# Changing a minibinder against DNA ligase B

An arginine in a loop of DNA ligase B marks the binding site, offering both a positive charge to pair with and a long side chain to lie against. Further arginines and lysines surround it, interspersed with serines and aromatic rings. The binder is a helical protein of 63 residues. All structures and outcomes here are predicted by a model, and none is measured by experiment.

Target sequence: MHTLDLVVLAVEWGSGRRRGKLSNIHLGARDPATGGFVMVGKTFKGMTDAMLDWQTTRFHEIAVGPTDGYVVQLRPEQVVEVALDGVQRSSRYPGGLALRFARVVRYRADKDPAEADTIDAVRALY

Starting binder: MSIKELLEEFSEEYGEVDEDNFYLFMEDPKQREEFISKMGKPKSIRELVKFYFEFLEDKGYLD

Predicted starting complex, target first:
């Protein structure tokens, strides 16, 4: 088991029992070469009901762009600590890598996005 | 019925779903080998999706 500090890039409106809440978060690793972030996975695991309520409010505050569809784009401000079982290759994400079984440990309001783990840290877990 | 439609149908019983997670699960050879060993070879697309959720439930990967 590994942990990484990643940045929430987007979030999806929930389904089923999570309908009406923002749930599935898109995870970005820091890319020092560009100054931006590279998407490496998604997760809706490890979220308590209290966290879902909190993040539904929080992510509305940092939402950007059009609100059509089920994916809400966010300013890359919120750091999240995730646990994962490994990294796999995949063409489904722009960095060519995807996290295996990612789940939220905690949101890190105490961390700046510049403190997030890099895409090289993700590659090191492959 | 499509994989997406089946995932949505089963989500009422098994909770939130993501089509990307399904394909990532299926494209990993090590994961696929364990899946077939435990669940057996599915005989239809519906059985494949059913086995997927049953496998996740047994492994504790569902909410």
């Amino acid at each position: 088991m590994h942990t990484l500090d990643l940045v929430v890039l987007a979030v999806e409106w929930g389904s089923g029992r999570r309908r009406g809440k923002l749930s599935n978060i898109h995870l970005g690793a820091r890319d020092p070469a560009t100054g931006g972030f590279v998407m490496v996975g998604k997760t809706f695991k490890g979220m308590t009901d209290a966290m879902l309520d909190w993040q539904t409010t929080r992510f509305h505050e940092i939402a950007v762009g059009p609100t059509d569809g089920y994916v809400v784009q966010l300013r890359p401000e919120q750091v999240v600590e995730v646990a994962l079982d490994g990294v796999q290759r995949s063409s489904r994400y722009p960095g060519g890598l995807a996290l295996r079984f990612a789940r939220v440990v905690r949101y890190r309001a105490d961390k700046d996005p510049a403190e997030a783990d890099t895409i090289d840290a993700v590659r090191a877990l492959y | 019925m499509s994989i997406k439609e089946l995932l949505e149908e089963f989500s009422e019983e098994y909770g939130e779903v993501d089509e990307d997670n399904f394909y990532l699960f299926m494209e990993d050879p090590k994961q696929r080998e364990e899946f077939i060993s435990k669940m057996g070879k599915p005989k239809s697309i519906r059985e494949l999706v059913k086995f997927y959720f049953e496998f996740l439930e047994d492994k504790g990967y569902l909410d």

## Candidate 1

Asp20→Glu/Leu24→Ser/Asp63→Arg reduces predicted binding relative to the start. In the starting binder, Asp20 on helix 2 forms salt bridges with target Lys42 and the loop arginine, Arg92, while Leu24 rests against target Gln88, Arg92, Tyr93 and Ala98. The terminal Asp63 pairs with target Arg18 and Lys45. The candidate cannot be placed reliably; lost packing and a reversed charge are plausible causes, but neither is isolated.

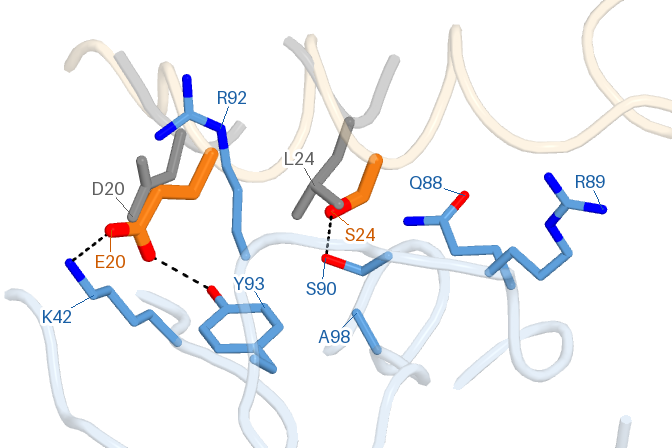
Leu24→Ser and Asp20→Glu near target Lys42, Gln88 and Arg92, with old side chains gray, new ones orange and target residues blue. The close-ups each come from a single predicted structure, whose polar contacts are dashed; the text follows the consensus of the predictions, so the two can differ.

## Candidate 2

With Leu24→Asp, predicted binding is essentially unchanged. The aspartate gives up packing against target Tyr93 and Ala98 but gains a hydrogen bond to Ser90 and a salt bridge with Arg92. Binder Glu27 switches from target Ser90 to Ser91, and binder Asp28 loses its bridge to target Arg100. Gains and losses appear to cancel, and the start remains the running best.

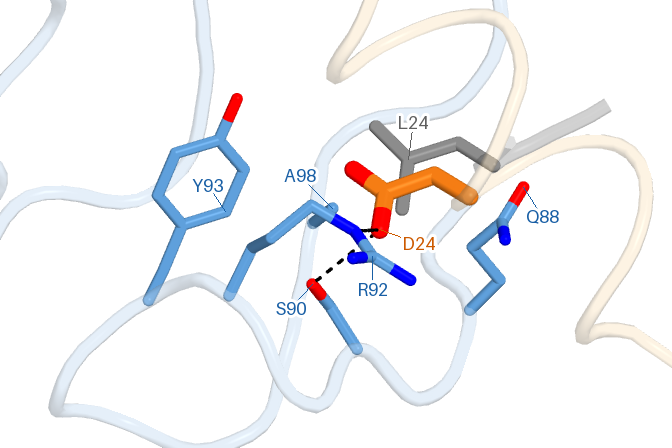
Leu24→Asp among target Gln88, Ser90, Arg92, Tyr93 and Ala98.

## Candidate 3

The predicted effect of Asp20→Trp/Leu24→Thr/Tyr61→Lys is negative. The changes remove the acid that pairs with target Lys42 and Arg92, shorten the side chain beside Gln88, and replace a tyrosine that meets target Asp85 and Phe101. No dependable complex emerges. A more positive binder may suit this basic surface poorly, though altered shape could matter as much.

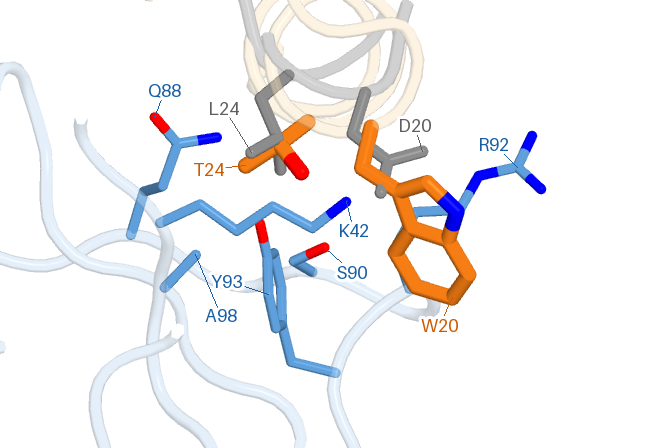
Leu24→Thr and Asp20→Trp beside target Lys42, Gln88 and Arg92.

## Candidate 4

Leu62→Ile leaves predicted binding about the same and is not kept. Either side chain only grazes target Lys45 from the binder's tail, so moving the branch point probably has little to disturb.

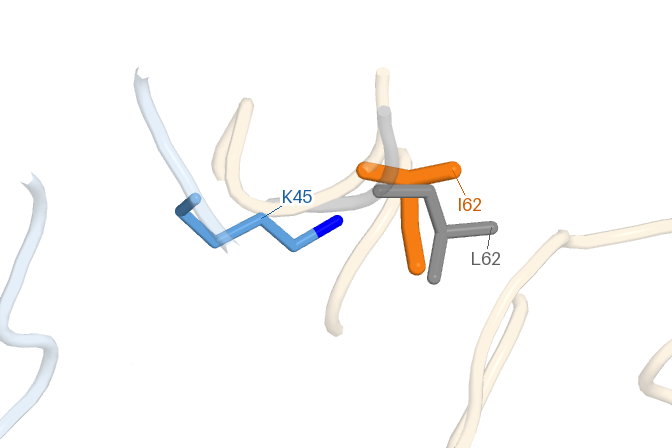
Leu62→Ile next to target Lys45.

## Candidate 5

Leu24→Val improves predicted binding and becomes the running best. Valine keeps the backbone hydrogen bond to target Gln88 and the packing against Gln88, Arg92 and Ala98, but no longer reaches Tyr93. A helical turn away, binder Glu27 settles against target Ser90 and gains hydrogen bonds to the side chain and backbone of Ser91. The smaller residue may let helix 2 fit this loop more closely.

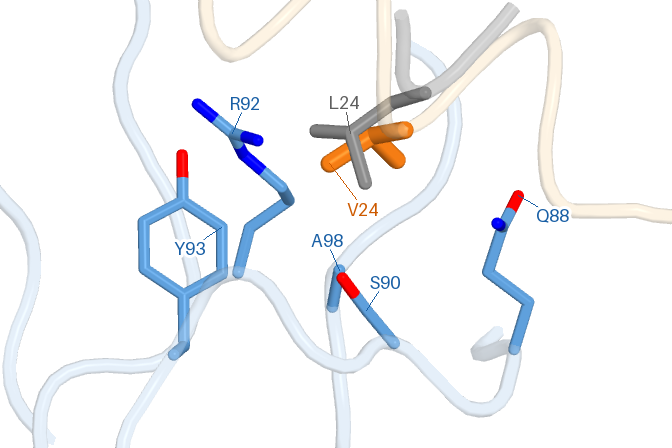
Leu24→Val with target Gln88, Ser90, Arg92, Tyr93 and Ala98.

## Candidate 6

Val17→Lys has a negative predicted effect and is dropped. The valine, in the binder loop before helix 2, only brushes target Phe44, and the lysine version has no trustworthy placement. So slight a contact does not explain the loss, although extra positive charge may be unwelcome in this version of the binder.

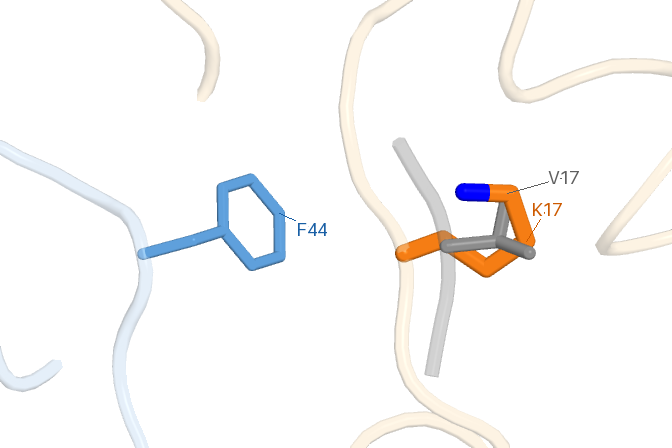
Val17→Lys near target Phe44.

## Candidate 7

With Glu16→Leu/Glu27→Tyr/Gln31→Trp, predicted binding is sharply reduced. In the running best, Glu16 pairs with target Arg18, hydrogen-bonds to Ser23 and leans on Phe44. Binder Glu27 engages target Ser90 and Ser91, and Gln31 on helix 3 hydrogen-bonds to target Arg100. More hydrophobic side chains probably cannot sustain this polar network, but the new arrangement is uncertain and the changes cannot be separated.

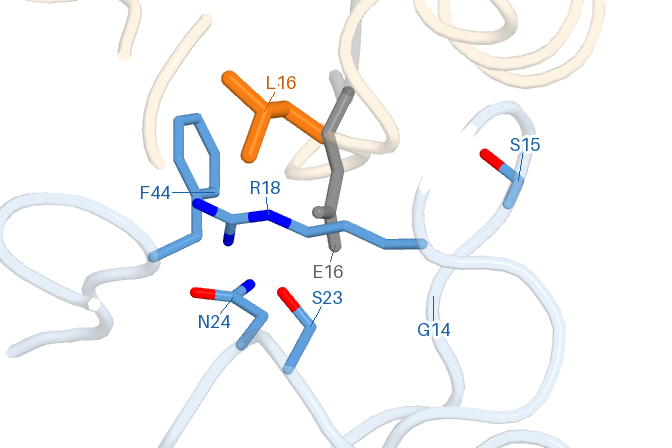
Glu16→Leu with target Arg18, Ser23 and Phe44.

## Candidate 8

Tyr23→Phe is about neutral for predicted binding, so tyrosine stays. Either ring on helix 2 lies against target Arg92, suggesting that the hydroxyl adds little. Binder Asp63 also picks up a salt bridge with target Arg18, without evident benefit.

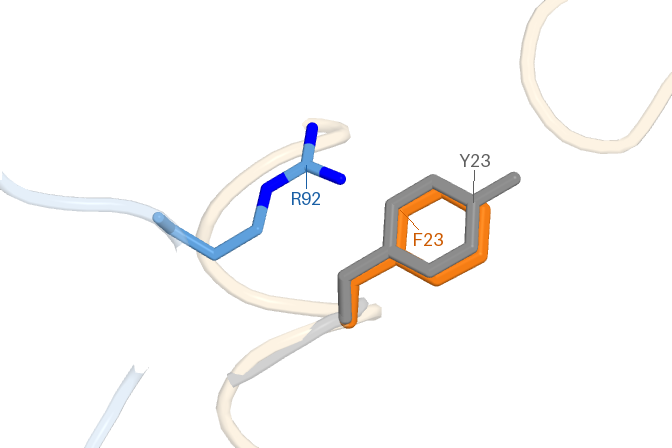
Tyr23→Phe beside target Arg92.

## Candidate 9

Glu27→Ala has a large negative predicted effect. Alanine lacks the carboxylate that hydrogen-bonds to target Ser90 and Ser91, and the binder no longer finds a well-defined position. Because the change comes alone, it points to this helix 2 glutamate as an anchor of the running best.

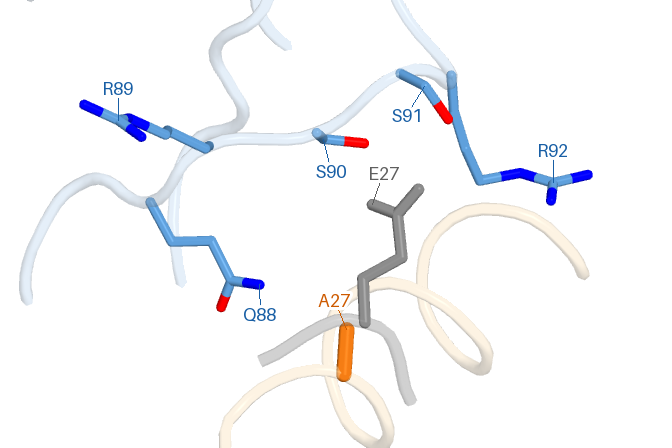
Glu27→Ala facing target Ser90, Ser91 and Arg92.

## Candidate 10

Glu16→Asp/Val24→Asp/Lys30→Glu improves predicted binding, and all three changes carry forward. Binder Asp16 gives up the bridge to target Arg18, keeps Ser23 and Phe44, and adds contact with Gly14 and a hydrogen bond to the Ser15 backbone. Binder Asp24 trades packing for a salt bridge with target Arg92 and a hydrogen bond to Ser90, which binder Glu27 releases. On helix 3, Glu30 pairs with target Arg100, where the lysine had no lasting partner.

Added negative charge plausibly complements the basic site. No single change earns the credit, and Asp24 alone is neutral against leucine in candidate 2.

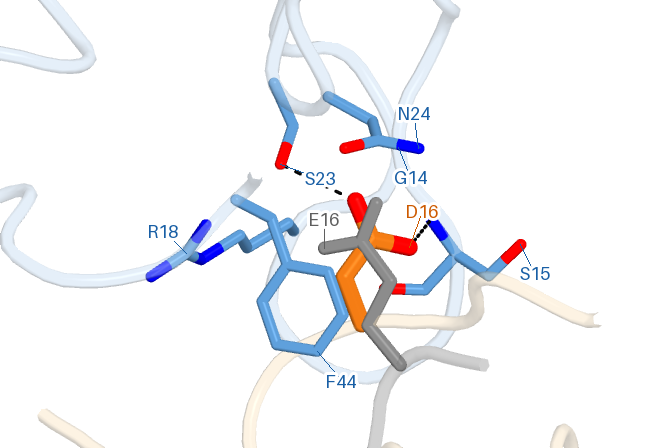
Glu16→Asp among target Gly14, Ser15, Arg18, Ser23 and Phe44.

## Candidate 11

Asn21→Gln reduces predicted binding and is set aside. Both amides reach from helix 2 to hydrogen-bond with the backbone of target Lys42, so the contacts do not account for the difference. The longer side chain may make the same bond less comfortably.

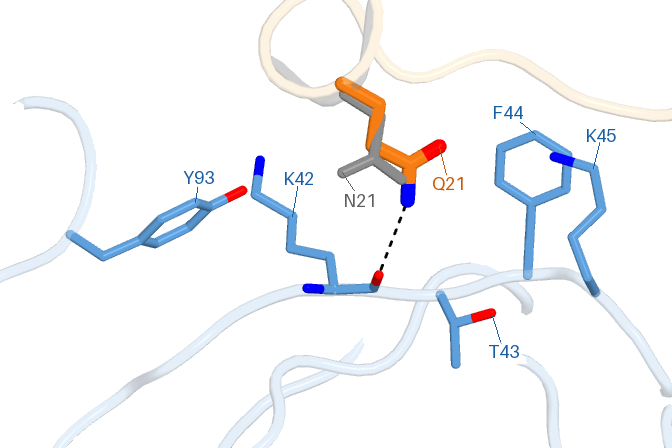
Asn21→Gln alongside target Lys42, Thr43 and Phe44.

## Candidate 12

After Tyr61→Phe, predicted binding is effectively unchanged, and the running best stands. The ring in the binder's tail still sits against target Asp85, Phe101 and Arg103. The hydrogen bond to Asp85 disappears with the hydroxyl and seems dispensable.

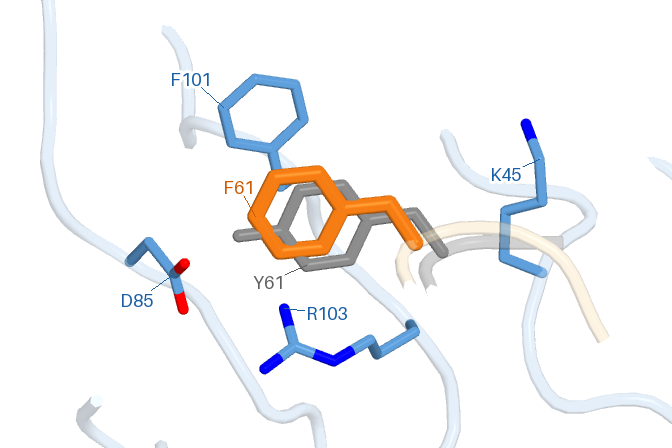
Tyr61→Phe with target Asp85, Phe101 and Arg103.

## Candidate 13

For Asp16→Tyr/Asp20→Trp/Asp24→Asn, the predicted effect is strongly negative. Bulky rings replace the small acids that meet target Ser15 and Ser23 and bridge to Lys42 and Arg92, while the neutral asparagine cannot form a salt bridge with Arg92. Crowding and lost charge may both contribute, but there is no reliable complex to inspect.

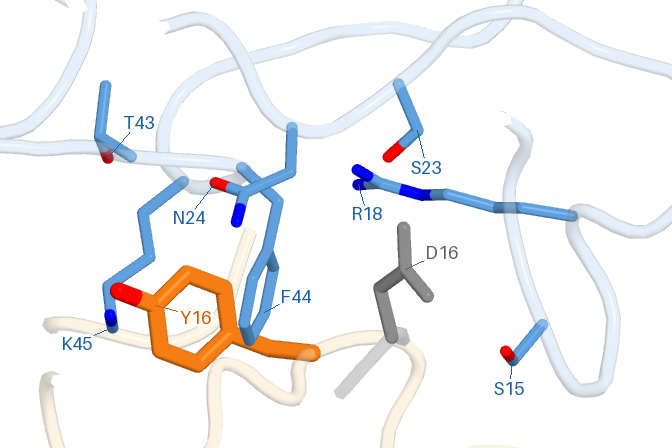
Asp16→Tyr, laid onto the earlier design's pose, near target Ser15, Ser23 and Phe44.

## Candidate 14

Val17→Lys, tried on the current running best, improves predicted binding and is kept. The valine only skims target Glu12, Ser15, Asn24 and Phe44, whereas lysine lies against Ser15 and hydrogen-bonds to it. Binder Glu8 also gains a bond to that serine, and binder Asp18 packs against target Asn24, though it nears the like charge of target Glu12.

The same change is unfavorable in candidate 6, so its value depends on the surrounding sequence. The shorter neighbor Asp16, or the more acidic binder overall, may now accommodate it.

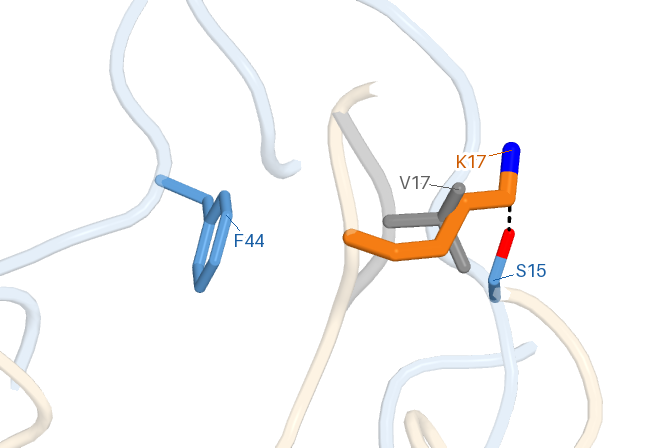
Val17→Lys with target Ser15 and Phe44.

## Candidate 15

Ser11→Ile/Asn21→Asp/Phe25→Met greatly reduces predicted binding. Binder Ser11 on helix 1 and Asn21 hydrogen-bond to the target backbone at Gly16 and Lys42, respectively, and binder Phe25 rests on target Phe101. The changes remove a hydroxyl, an amide donor and an aromatic ring together. Any of these losses could matter, and the candidate's position on the target is unresolved.

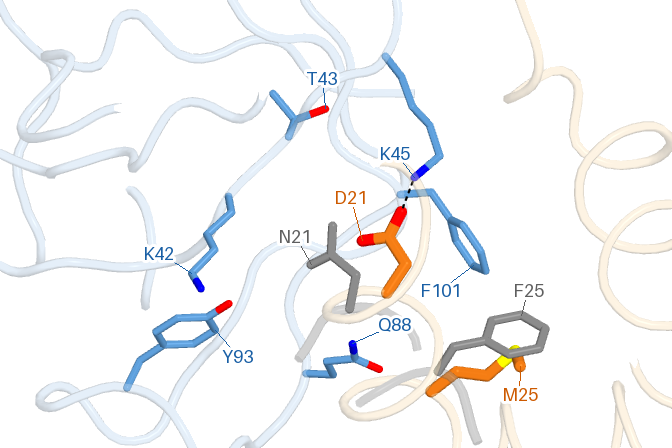
Asn21→Asp and Phe25→Met near target Lys42, Gln88 and Phe101.

## Candidate 16

Glu57→Lys has a positive predicted effect and joins the running best. Neither residue on helix 4 holds a steady contact with the target, and binder Asp20 loses its salt bridge to target Arg92. The contacts leave this gain unexplained.

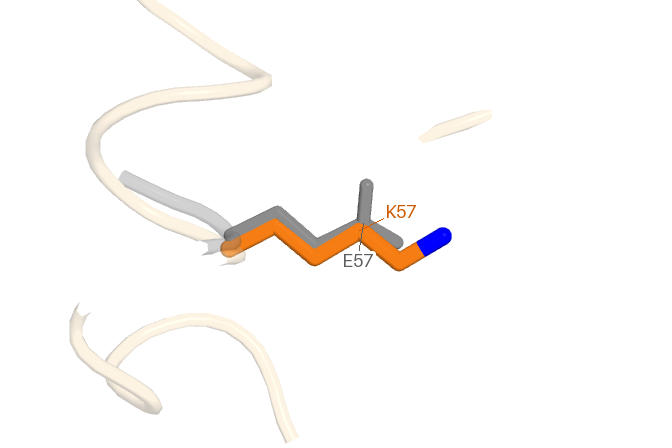
Glu57→Lys, with no target residue close enough to be drawn.

## Candidate 17

With Tyr61→Glu, predicted binding is reduced by a wide margin. The tyrosine bonds to target Asp85 and covers Phe101 and Arg103, while glutamate keeps no stable contact. Binder Lys59 takes up Asp85 and Phe101 without making good the loss. Since phenylalanine is tolerated here, the missing ring is the likely cause, perhaps along with repulsion from Asp85.

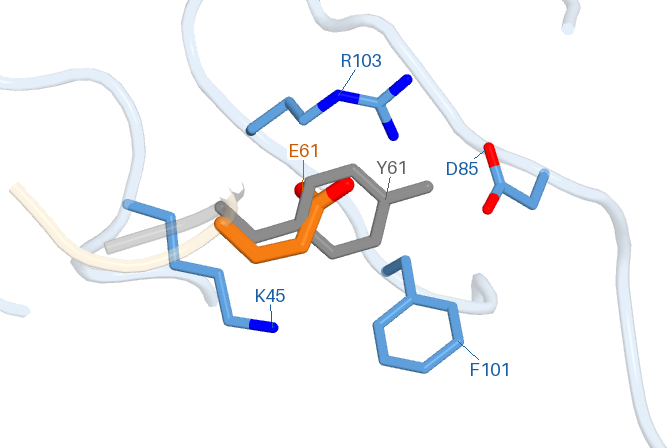
Tyr61→Glu near target Asp85, Phe101 and Arg103.

## The resulting design and what this target wants

Candidate 16 is the overall best, carrying Glu16→Asp/Val17→Lys/Leu24→Asp/Lys30→Glu/Glu57→Lys. Its predicted binding is greatly improved over the start, and its interface is modelled with confidence.

Final binder: MSIKELLEEFSEEYGDKDEDNFYDFMEDPEQREEFISKMGKPKSIRELVKFYFEFLKDKGYLD

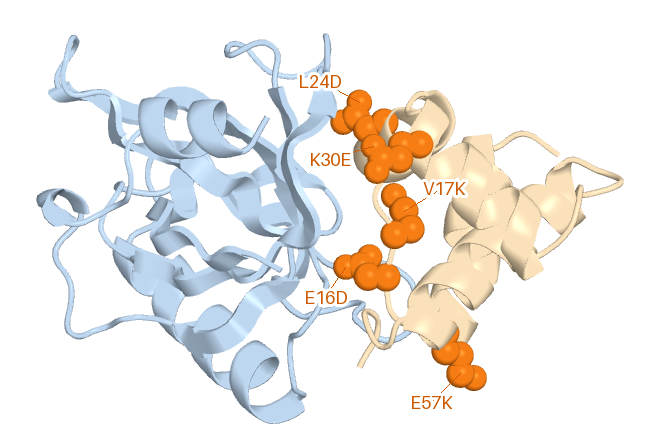
The whole final complex, with the target pale blue, the binder pale orange and side chains that differ from the start as orange spheres.

The predictions favor an acidic binder face, with Asp18 and Asp20 meeting target Lys42, Asp24 and Glu27 meeting target Arg92, and Asp28 and Glu30 meeting target Arg100. Glu27 has the clearest individual support, while position 24 also accommodates valine. Elsewhere on the binder they favor short polar residues at 16 and 21 to bond with the target backbone and, in the more acidic background, lysine at 17. Aromatic rings at binder positions 23 and 61 supply packing, with tyrosine or phenylalanine serving about equally.

The predictions disfavor trimming Glu27 to alanine, lengthening Asn21 and exchanging the ring at 61 for an acid. They also disfavor replacing several polar contacts at once with bulky or hydrophobic side chains.